# Fitting a minibinder to an acidic surface of arsenate reductase

A protein surface that mixes carboxylates with leucines and alanines poses two chemical problems at once. A binder must cover the nonpolar groups, yet any charge it shields from water needs a polar partner in return. Here such a surface belongs to an arsenate reductase from Pseudomonadota, and the binder is a three-helix protein of 74 residues. All structures and outcomes below come from computation rather than measurement.

Target: MSDITIYHNPRCGSSRTALGLIRNSGAEPRIVDYLKTPPDRATLAALAQETGGARPLLRSKEALYTELGLDNPALGDDALLDALAAHPALLNRPVVSTPLGIRVCRPAETVLEILPSPQQGEYRKENGELLVDASGRRVA

Starting binder: EMSPPERLARAVRFILSLAEKGYLSLEAMLSLLAQNYNRYERLKKEGYEIPSSVAKSLEKIEKMAKEQERRESQ

Here is the predicted structure of the unmutated complex.
Amino acid sequence: MSDITIYHNPRCGSSRTALGLIRNSGAEPRIVDYLKTPPDRATLAALAQETGGARPLLRSKEALYTELGLDNPALGDDALLDALAAHPALLNRPVVSTPLGIRVCRPAETVLEILPSPQQGEYRKENGELLVDASGRRVA
Amino acid sequence: EMSPPERLARAVRFILSLAEKGYLSLEAMLSLLAQNYNRYERLKKEGYEIPSSVAKSLEKIEKMAKEQERRESQ
């Protein structure tokens, strides 16, 4: 068991790619399907402390984001955390937590910045784009 | 699938809850009030029946904003 958690949406390409890169480092993360098992407000607040506030945790492409007025820059973290806790679909993804830090991994290859172990070989996105070469080096 | 009045009701309930918790600045309350009063009027013009709780909640938020504005002007 690794000390890595991924807040995962299996329908999201970035989320699937980040999971694959974690596994390509030899780790098996704890996978949280956050739509089925939503993180509580305390967990979201802890993530926000490490991602530069609650705003990076929000998925601005959700219709609900605009509907609730969350694009308003006058809203502070307490309002945004309330929204995230009440509406799990608003969570940006994937969020990855490791001993080295917490990131919203968009693009997915940014997960490489917080993995404690090196890549074990070549890794490609589902569209064929090379992210890690055969020697385990990040190319994107 | 939520109708447009139901989506408005959800948004206004959420905003009222934030105001009641003290999570909204005066600027945020005024901006969100303007946005949602415009949505309310647009839906009424389009013929939608809007739950009375929407207007009541907007009025509550408006009262809170006016009280905050009075305090800040002193």
């Amino acid at each position: 068991m690794s000390d890595i958690t991924i807040y995962h949406n299996p329908r999201c390409g970035s989320s699937r790619t980040a999971l694959g890169l974690i596994r390509n480092s030899g780790a098996e993360p704890r996978i949280v399907d956050y739509l089925k098992t939503p993180p509580d407000r305390a967990t979201l607040a802890a993530l926000a402390q490490e991602t530069g506030g609650a705003r990076p945790l929000l998925r601005s492409k959700e219709a609900l984001y605009t509907e609730l007025g969350l694009d308003n820059p006058a809203l502070g973290d307490d309002a945004l955390l309330d929204a995230l806790a009440a509406h799990p679909a608003l969570l940006n993804r994937p969020v990855v937590s490791t001993p080295l830090g917490i990131r919203v991994c968009r693009p997915a290859e940014t997960v490489l910045e917080i993995l404690p172990s090196p890549q074990q070989g070549e890794y490609r996105k589902e569209n064929g784009e090379l992210l890690v070469d055969a020697s385990g080096r990040r190319v994107a | 699938e939520m109708s447009p009045p139901e989506r408005l009701a959800r948004a206004v309930r959420f905003i009222l809850s934030l105001a009641e918790k003290g999570y909204l600045s005066l600027e945020a309350m005024l901006s969100l009030l303007a946005q949602n009063y415009n949505r309310y009027e647009r839906l009424k013009k389009e013929g939608y029946e809007i739950p009375s709780s929407v207007a009541k909640s907007l009025e509550k938020i408006e009262k809170m904003a006016k009280e905050q504005e009075r305090r800040e002007s002193q």

In the starting model, binder Phe14 lies against target Leu68, Leu70, Asp82 and Ala83. Binder Arg10 and Lys21 form salt bridges with target Glu67 and Asp82, respectively. Each round changes the binder and compares the result with the working design, the best so far.

## Round 1: Ala11→Val and Gln35→Ser

This pair comes out far behind in the prediction. In helix 1, valine presses against target Glu67 and Leu68, which alanine only grazed, while serine in helix 2 gives up faint contacts. Binder Arg10 loses its salt bridge, possibly through crowding by valine.

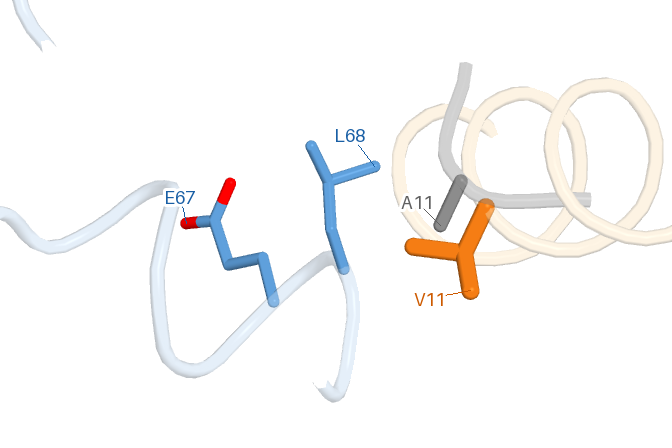
Ala11→Val beside target Glu67 and Leu68, with the old side chain gray, the new one orange and target residues blue. Dashes in these pictures mark polar contacts in a single prediction; the discussion ignores those that don't recur across predictions.

## Round 2: Ile15→Lys and Ala28→Arg

The predicted loss is large. Ile15 in helix 1 skimmed target Leu68, and Ala28 in helix 2 skimmed target Asn72, Ala74 and Leu75. Long, charged replacements may fit poorly, but the variant cannot be placed reliably.

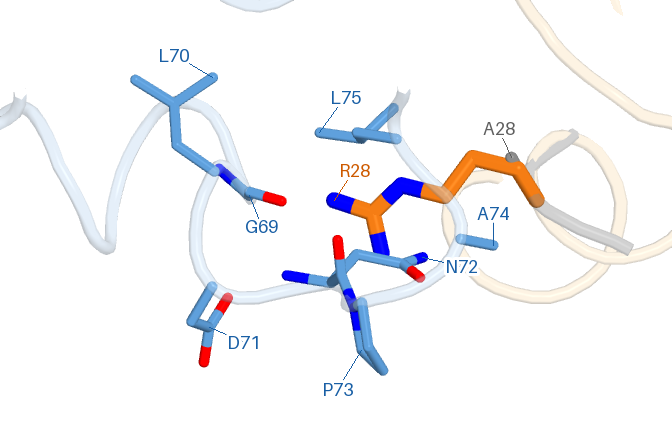
Ala28→Arg laid onto the earlier pose, beside target Gly69 through Leu75.

## Round 3: Leu18→Val and Tyr23→Arg

These changes rank lower. The shorter valine in helix 1 keeps target Ala79 but loses Asp82. In the following loop, arginine forms a salt bridge with target Asp82, but leaves Ala79 and approaches the like-charged Arg41. Either change could be responsible.

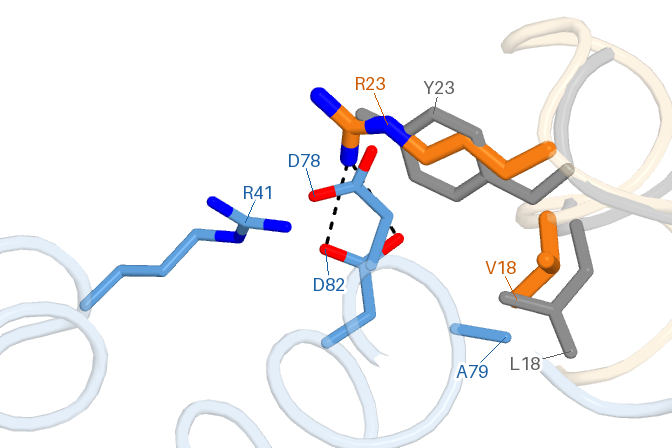
Tyr23→Arg and Leu18→Val with target Arg41, Asp78, Ala79 and Asp82.

## Round 4: Leu24→Ala and Lys60→Glu

The pair comes out ahead in the prediction and enters the working design. Loop residue 24 loses a marginal contact with target Leu75, and position 60 in helix 3 has no lasting contact either way. Contacts do not explain the gain.

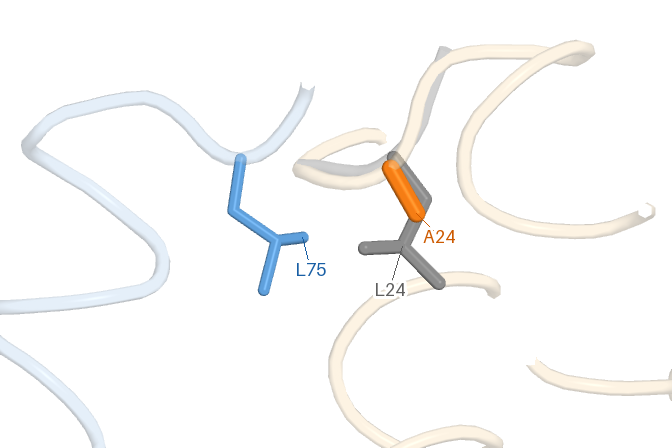
Leu24→Ala beside target Leu75.

## Round 5: Phe14→Ile and Ala28→Gln

The result is a predicted loss, and the binder sits differently. Position 14 in helix 1 leaves target Leu68, Leu70 and Ala83 for Leu100, while glutamine hydrogen-bonds to the backbone of target Glu113 and Leu115. The aromatic ring may help hold the original placement.

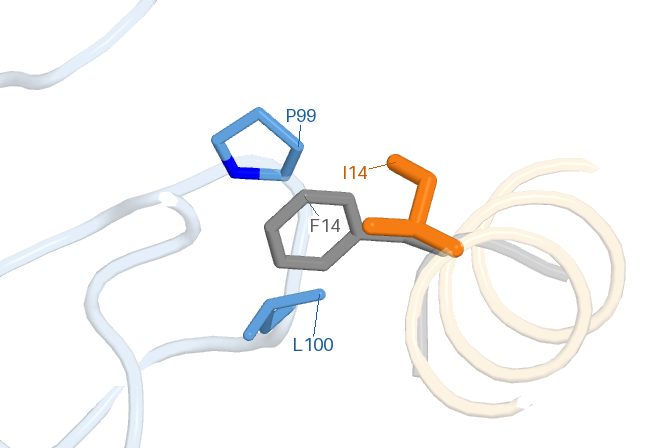
Phe14→Ile near target Pro99 and Leu100, with the old binder laid onto the new pose.

## Round 6: Tyr23→Phe and Ala28→Thr

This variant ranks far lower. Phenylalanine retains target Asp78 and Asp82 but loses Ala79, while position 28 trades target Ala74 for Leu75. Removing a hydroxyl beside carboxylates could be costly, as could adding a branched side chain against the target's loop.

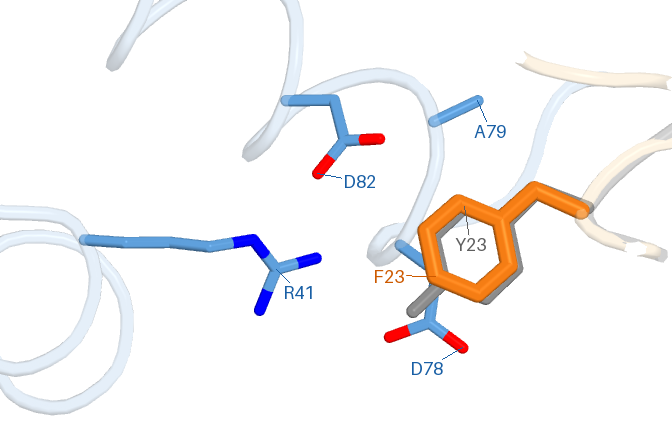
Tyr23→Phe among target Arg41, Asp78, Ala79 and Asp82.

## Round 7: Tyr23→Ile and Glu27→His

A large predicted loss follows. Of tyrosine's target partners, isoleucine keeps only Asp78, whereas histidine in helix 2 preserves the contact with target Ala74. Reduced packing at position 23 seems the likelier cause, though binder Arg7 also loses a salt bridge to target Glu67.

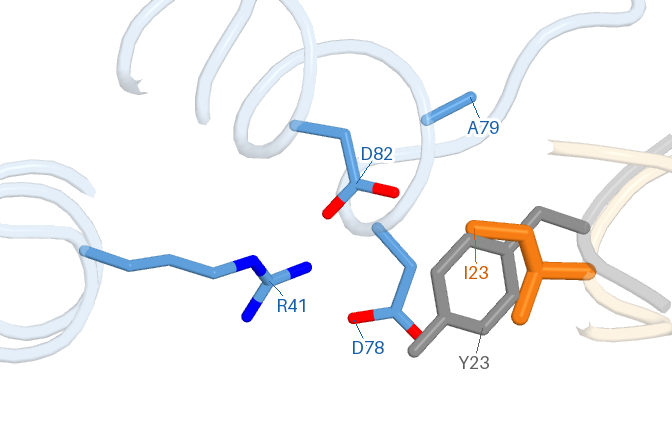
Tyr23→Ile with target Arg41, Asp78, Ala79 and Asp82.

## Round 8: Tyr23→Glu and Gln35→Tyr

The prediction puts this pair far behind. Glutamate gives up much of tyrosine's packing and brings negative charge near target Asp78 and Asp82, so repulsion is plausible. The new tyrosine at position 35 merely brushes target Thr66.

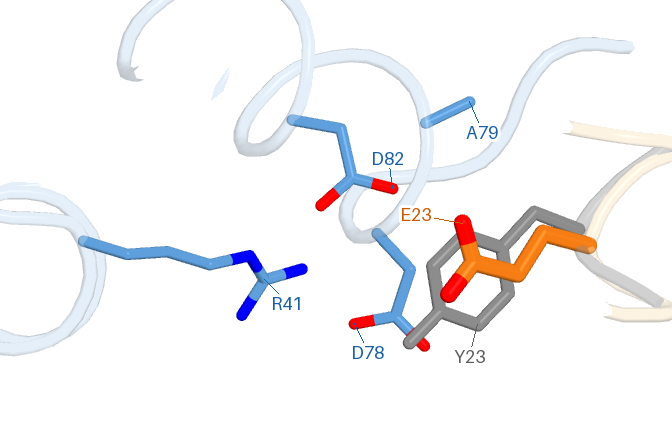
Tyr23→Glu near target Arg41, Asp78, Ala79 and Asp82.

## Round 9: Phe14→Ala and Ser25→Asn

Together these rank far lower, with no dependable placement. A methyl group probably cannot cover target Leu68, Leu70 and Ala83 as the ring did. Ser25, in the binder's loop, only grazed target Ala74, but its replacement may also contribute.

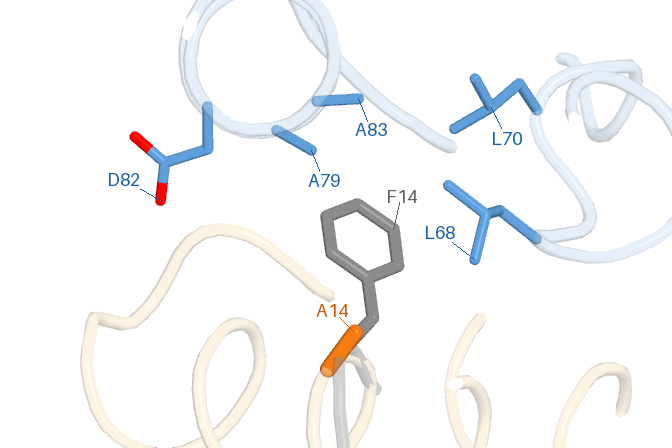
Phe14→Ala laid onto the earlier pose, near target Leu68, Leu70 and Ala83.

## Round 10: Tyr23→Arg and Ser25→Gly

Here the predicted loss is large, and the binder's position is uncertain. Tyrosine had rested on target Asp78, Ala79 and Asp82. Replacing it while introducing a flexible glycine nearby may unsettle the binder's loop.

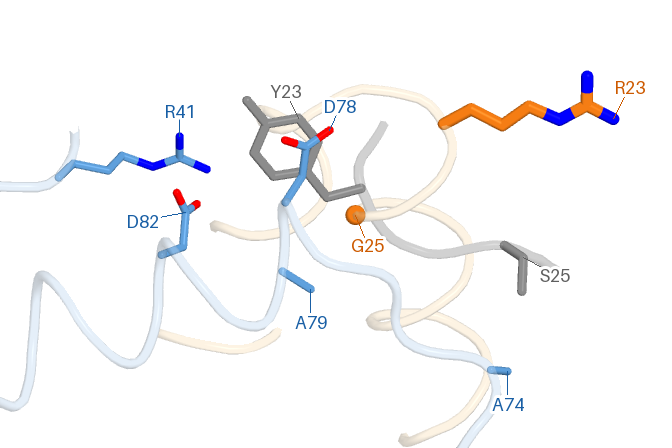
Tyr23→Arg and Ser25→Gly laid onto the earlier pose, near target Arg41, Ala74, Asp78, Ala79 and Asp82.

## Round 11: Ile15→Leu and Ser31→Gly

This pair ranks higher and is carried forward. Position 15 makes no persistent contact before or after. In helix 2, glycine surrenders serine's hydrogen bond to target Asn72, and binder Leu32 now packs against that asparagine. The smaller residue may permit a closer fit, although neither change is tested alone.

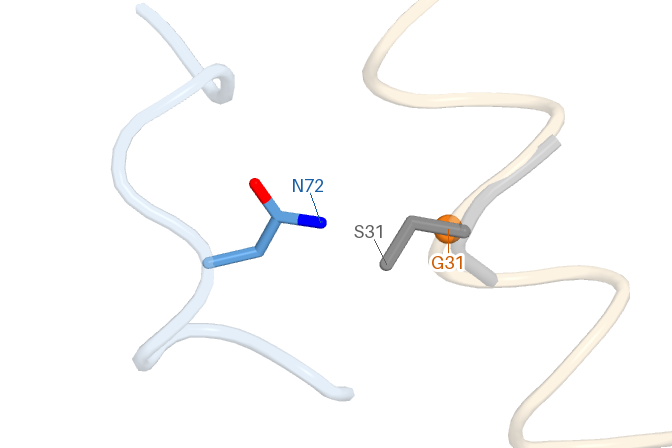
Ser31→Gly beside target Asn72.

## Round 12: Glu1→Ser and Ser52→Glu

The prediction is about level, so the working design stays. Neither the binder's first residue nor position 52 in helix 3 engages the target, and net charge is unchanged.

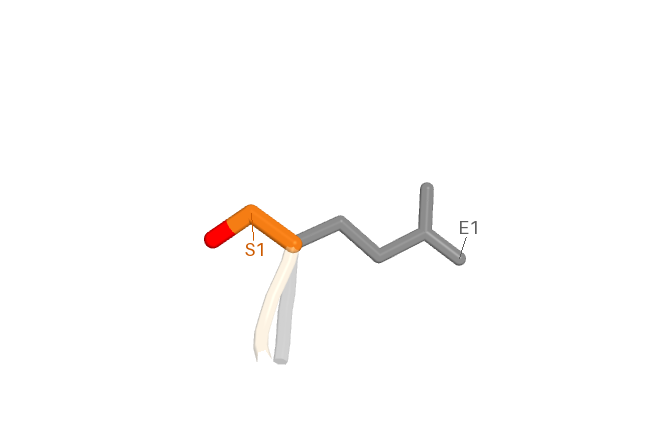
Glu1→Ser, with no target residue close enough to draw.

## Round 13: Met29→Leu and Ser73→Ala

The ranking scarcely moves, and neither change is kept. These positions, in helices 2 and 3, lack sustained target contact with either side chain.

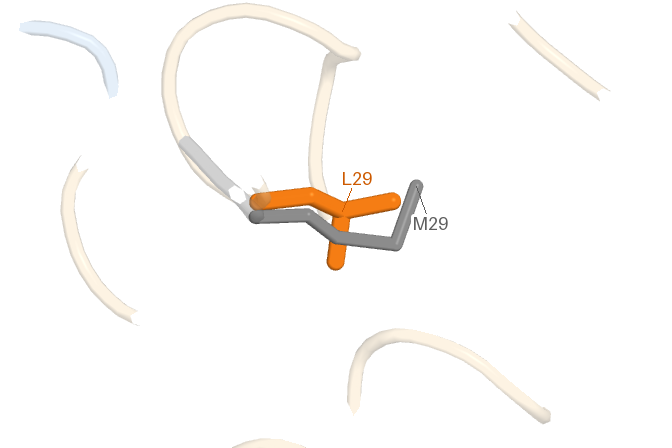
Met29→Leu, with no target residue within drawing range.

## Round 14: Lys21→Tyr and Ala28→Val

The variant falls far behind in the prediction and has no reliable bound arrangement. Tyrosine in helix 1 cannot reproduce lysine's salt bridge with target Asp82, and valine adds bulk where alanine met target Ala74. Both could matter.

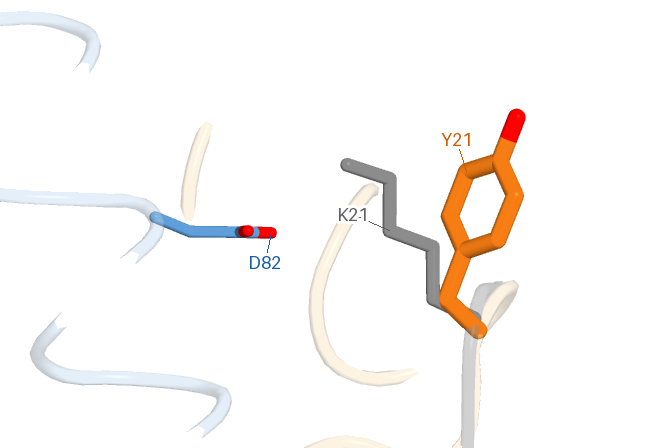
Lys21→Tyr laid onto the earlier pose, beside target Asp82.

## Round 15: Glu27→Lys and Gln35→Asn

These changes rank about even and are set aside. Position 27 still touches target Ala74 despite its reversed charge. The shorter asparagine loses glutamine's hydrogen bond to the backbone of target Thr66, suggesting that this bond is dispensable.

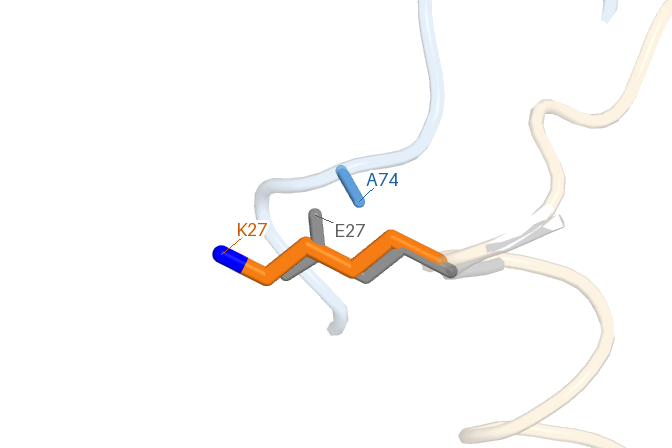
Glu27→Lys beside target Ala74.

## Round 16: Ser52→Glu and Lys56→Glu

A predicted gain brings both changes into the working design. Neither helix 3 position holds a target contact before or after, so contacts offer no explanation. As in round 4, the binder becomes more negative, which might act at a distance or through its fold.

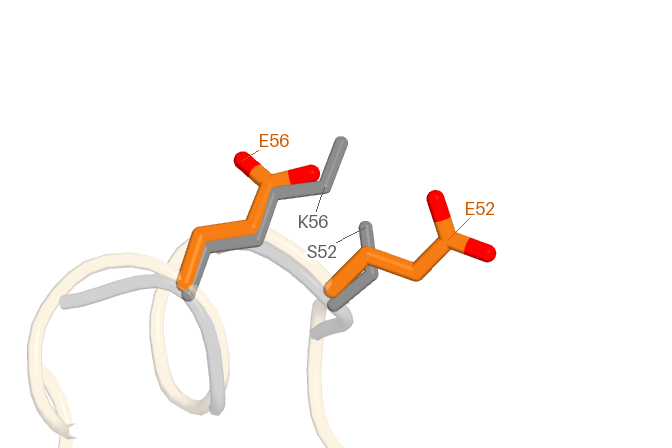
Ser52→Glu and Lys56→Glu, with no target residue near enough to show.

## Round 17: Phe14→Val and Ser25→Trp

This combination ranks far lower and cannot be positioned with confidence. Valine probably leaves much of target Leu68, Leu70 and Ala83 uncovered, while bulky tryptophan may disturb the binder's loop near target Ala74.

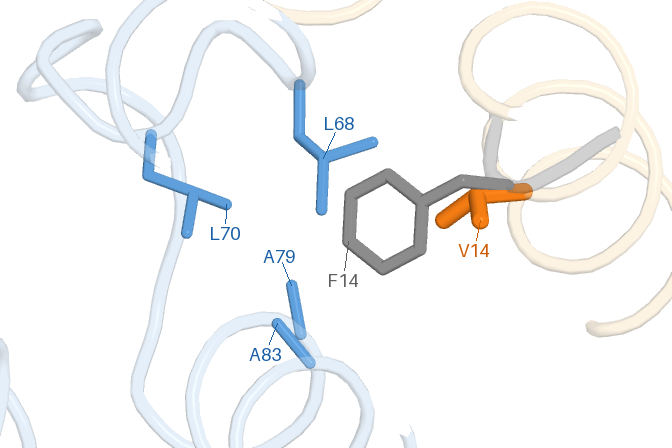
Phe14→Val laid onto the earlier pose, near target Leu68, Leu70, Ala79 and Ala83.

## Round 18: Arg7→His and Tyr23→Arg

The pair roughly ties in the prediction and is not adopted. In helix 1, histidine replaces a salt bridge to target Glu67 with a hydrogen bond. The new arginine keeps target Asp78 and Asp82 covered and pairs with the latter, despite nearby target Arg41. Binder Leu18 also gains contact with target Asp82. Arginine's fate at position 23 thus appears to depend on the residues accompanying it.

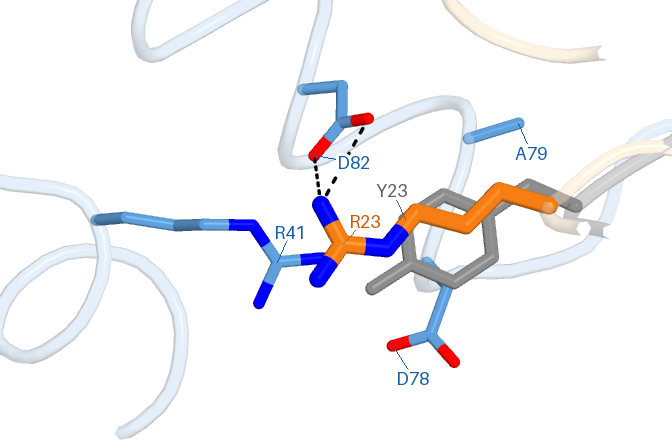
Tyr23→Arg among target Arg41, Asp78, Ala79 and Asp82.

## What this target wants from a binder

The best design comes from round 16 and carries Ile15→Leu, Leu24→Ala, Ser31→Gly, Ser52→Glu, Lys56→Glu and Lys60→Glu. It ranks far higher than the start, and its interface is confidently predicted.

Final binder: EMSPPERLARAVRFLLSLAEKGYASLEAMLGLLAQNYNRYERLKKEGYEIPESVAESLEEIEKMAKEQERRESQ

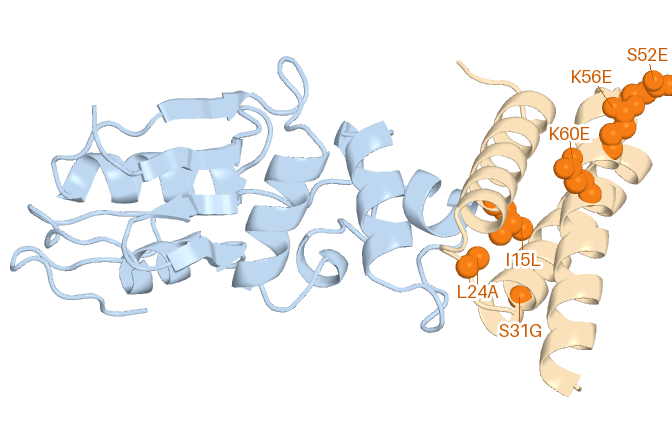
The final complex, with the target pale blue, the binder pale orange and side chains that differ from the start as orange spheres.

The predictions favor a nonpolar center with polar partners around it. Binder Phe14 covers target Leu68, Leu70 and Ala83, and binder Leu18 meets target Ala79. The binder's Arg7 and Arg10 pair with target Glu67, its Lys21 pairs with target Asp82, and its Arg39 hydrogen-bonds to the target's backbone. Binder position 23 appears to suit a long hydrogen-bond donor reaching target Asp78 and Asp82: tyrosine or, in one setting, arginine.

The predictions also favor small residues at binder positions 11, 28 and 31, and glutamates on helix 3. They argue against shrinking Phe14, enlarging Ala28, removing the charge of Lys21, or making position 23 acidic or purely nonpolar. Because changes come in pairs, each of these preferences remains an inference.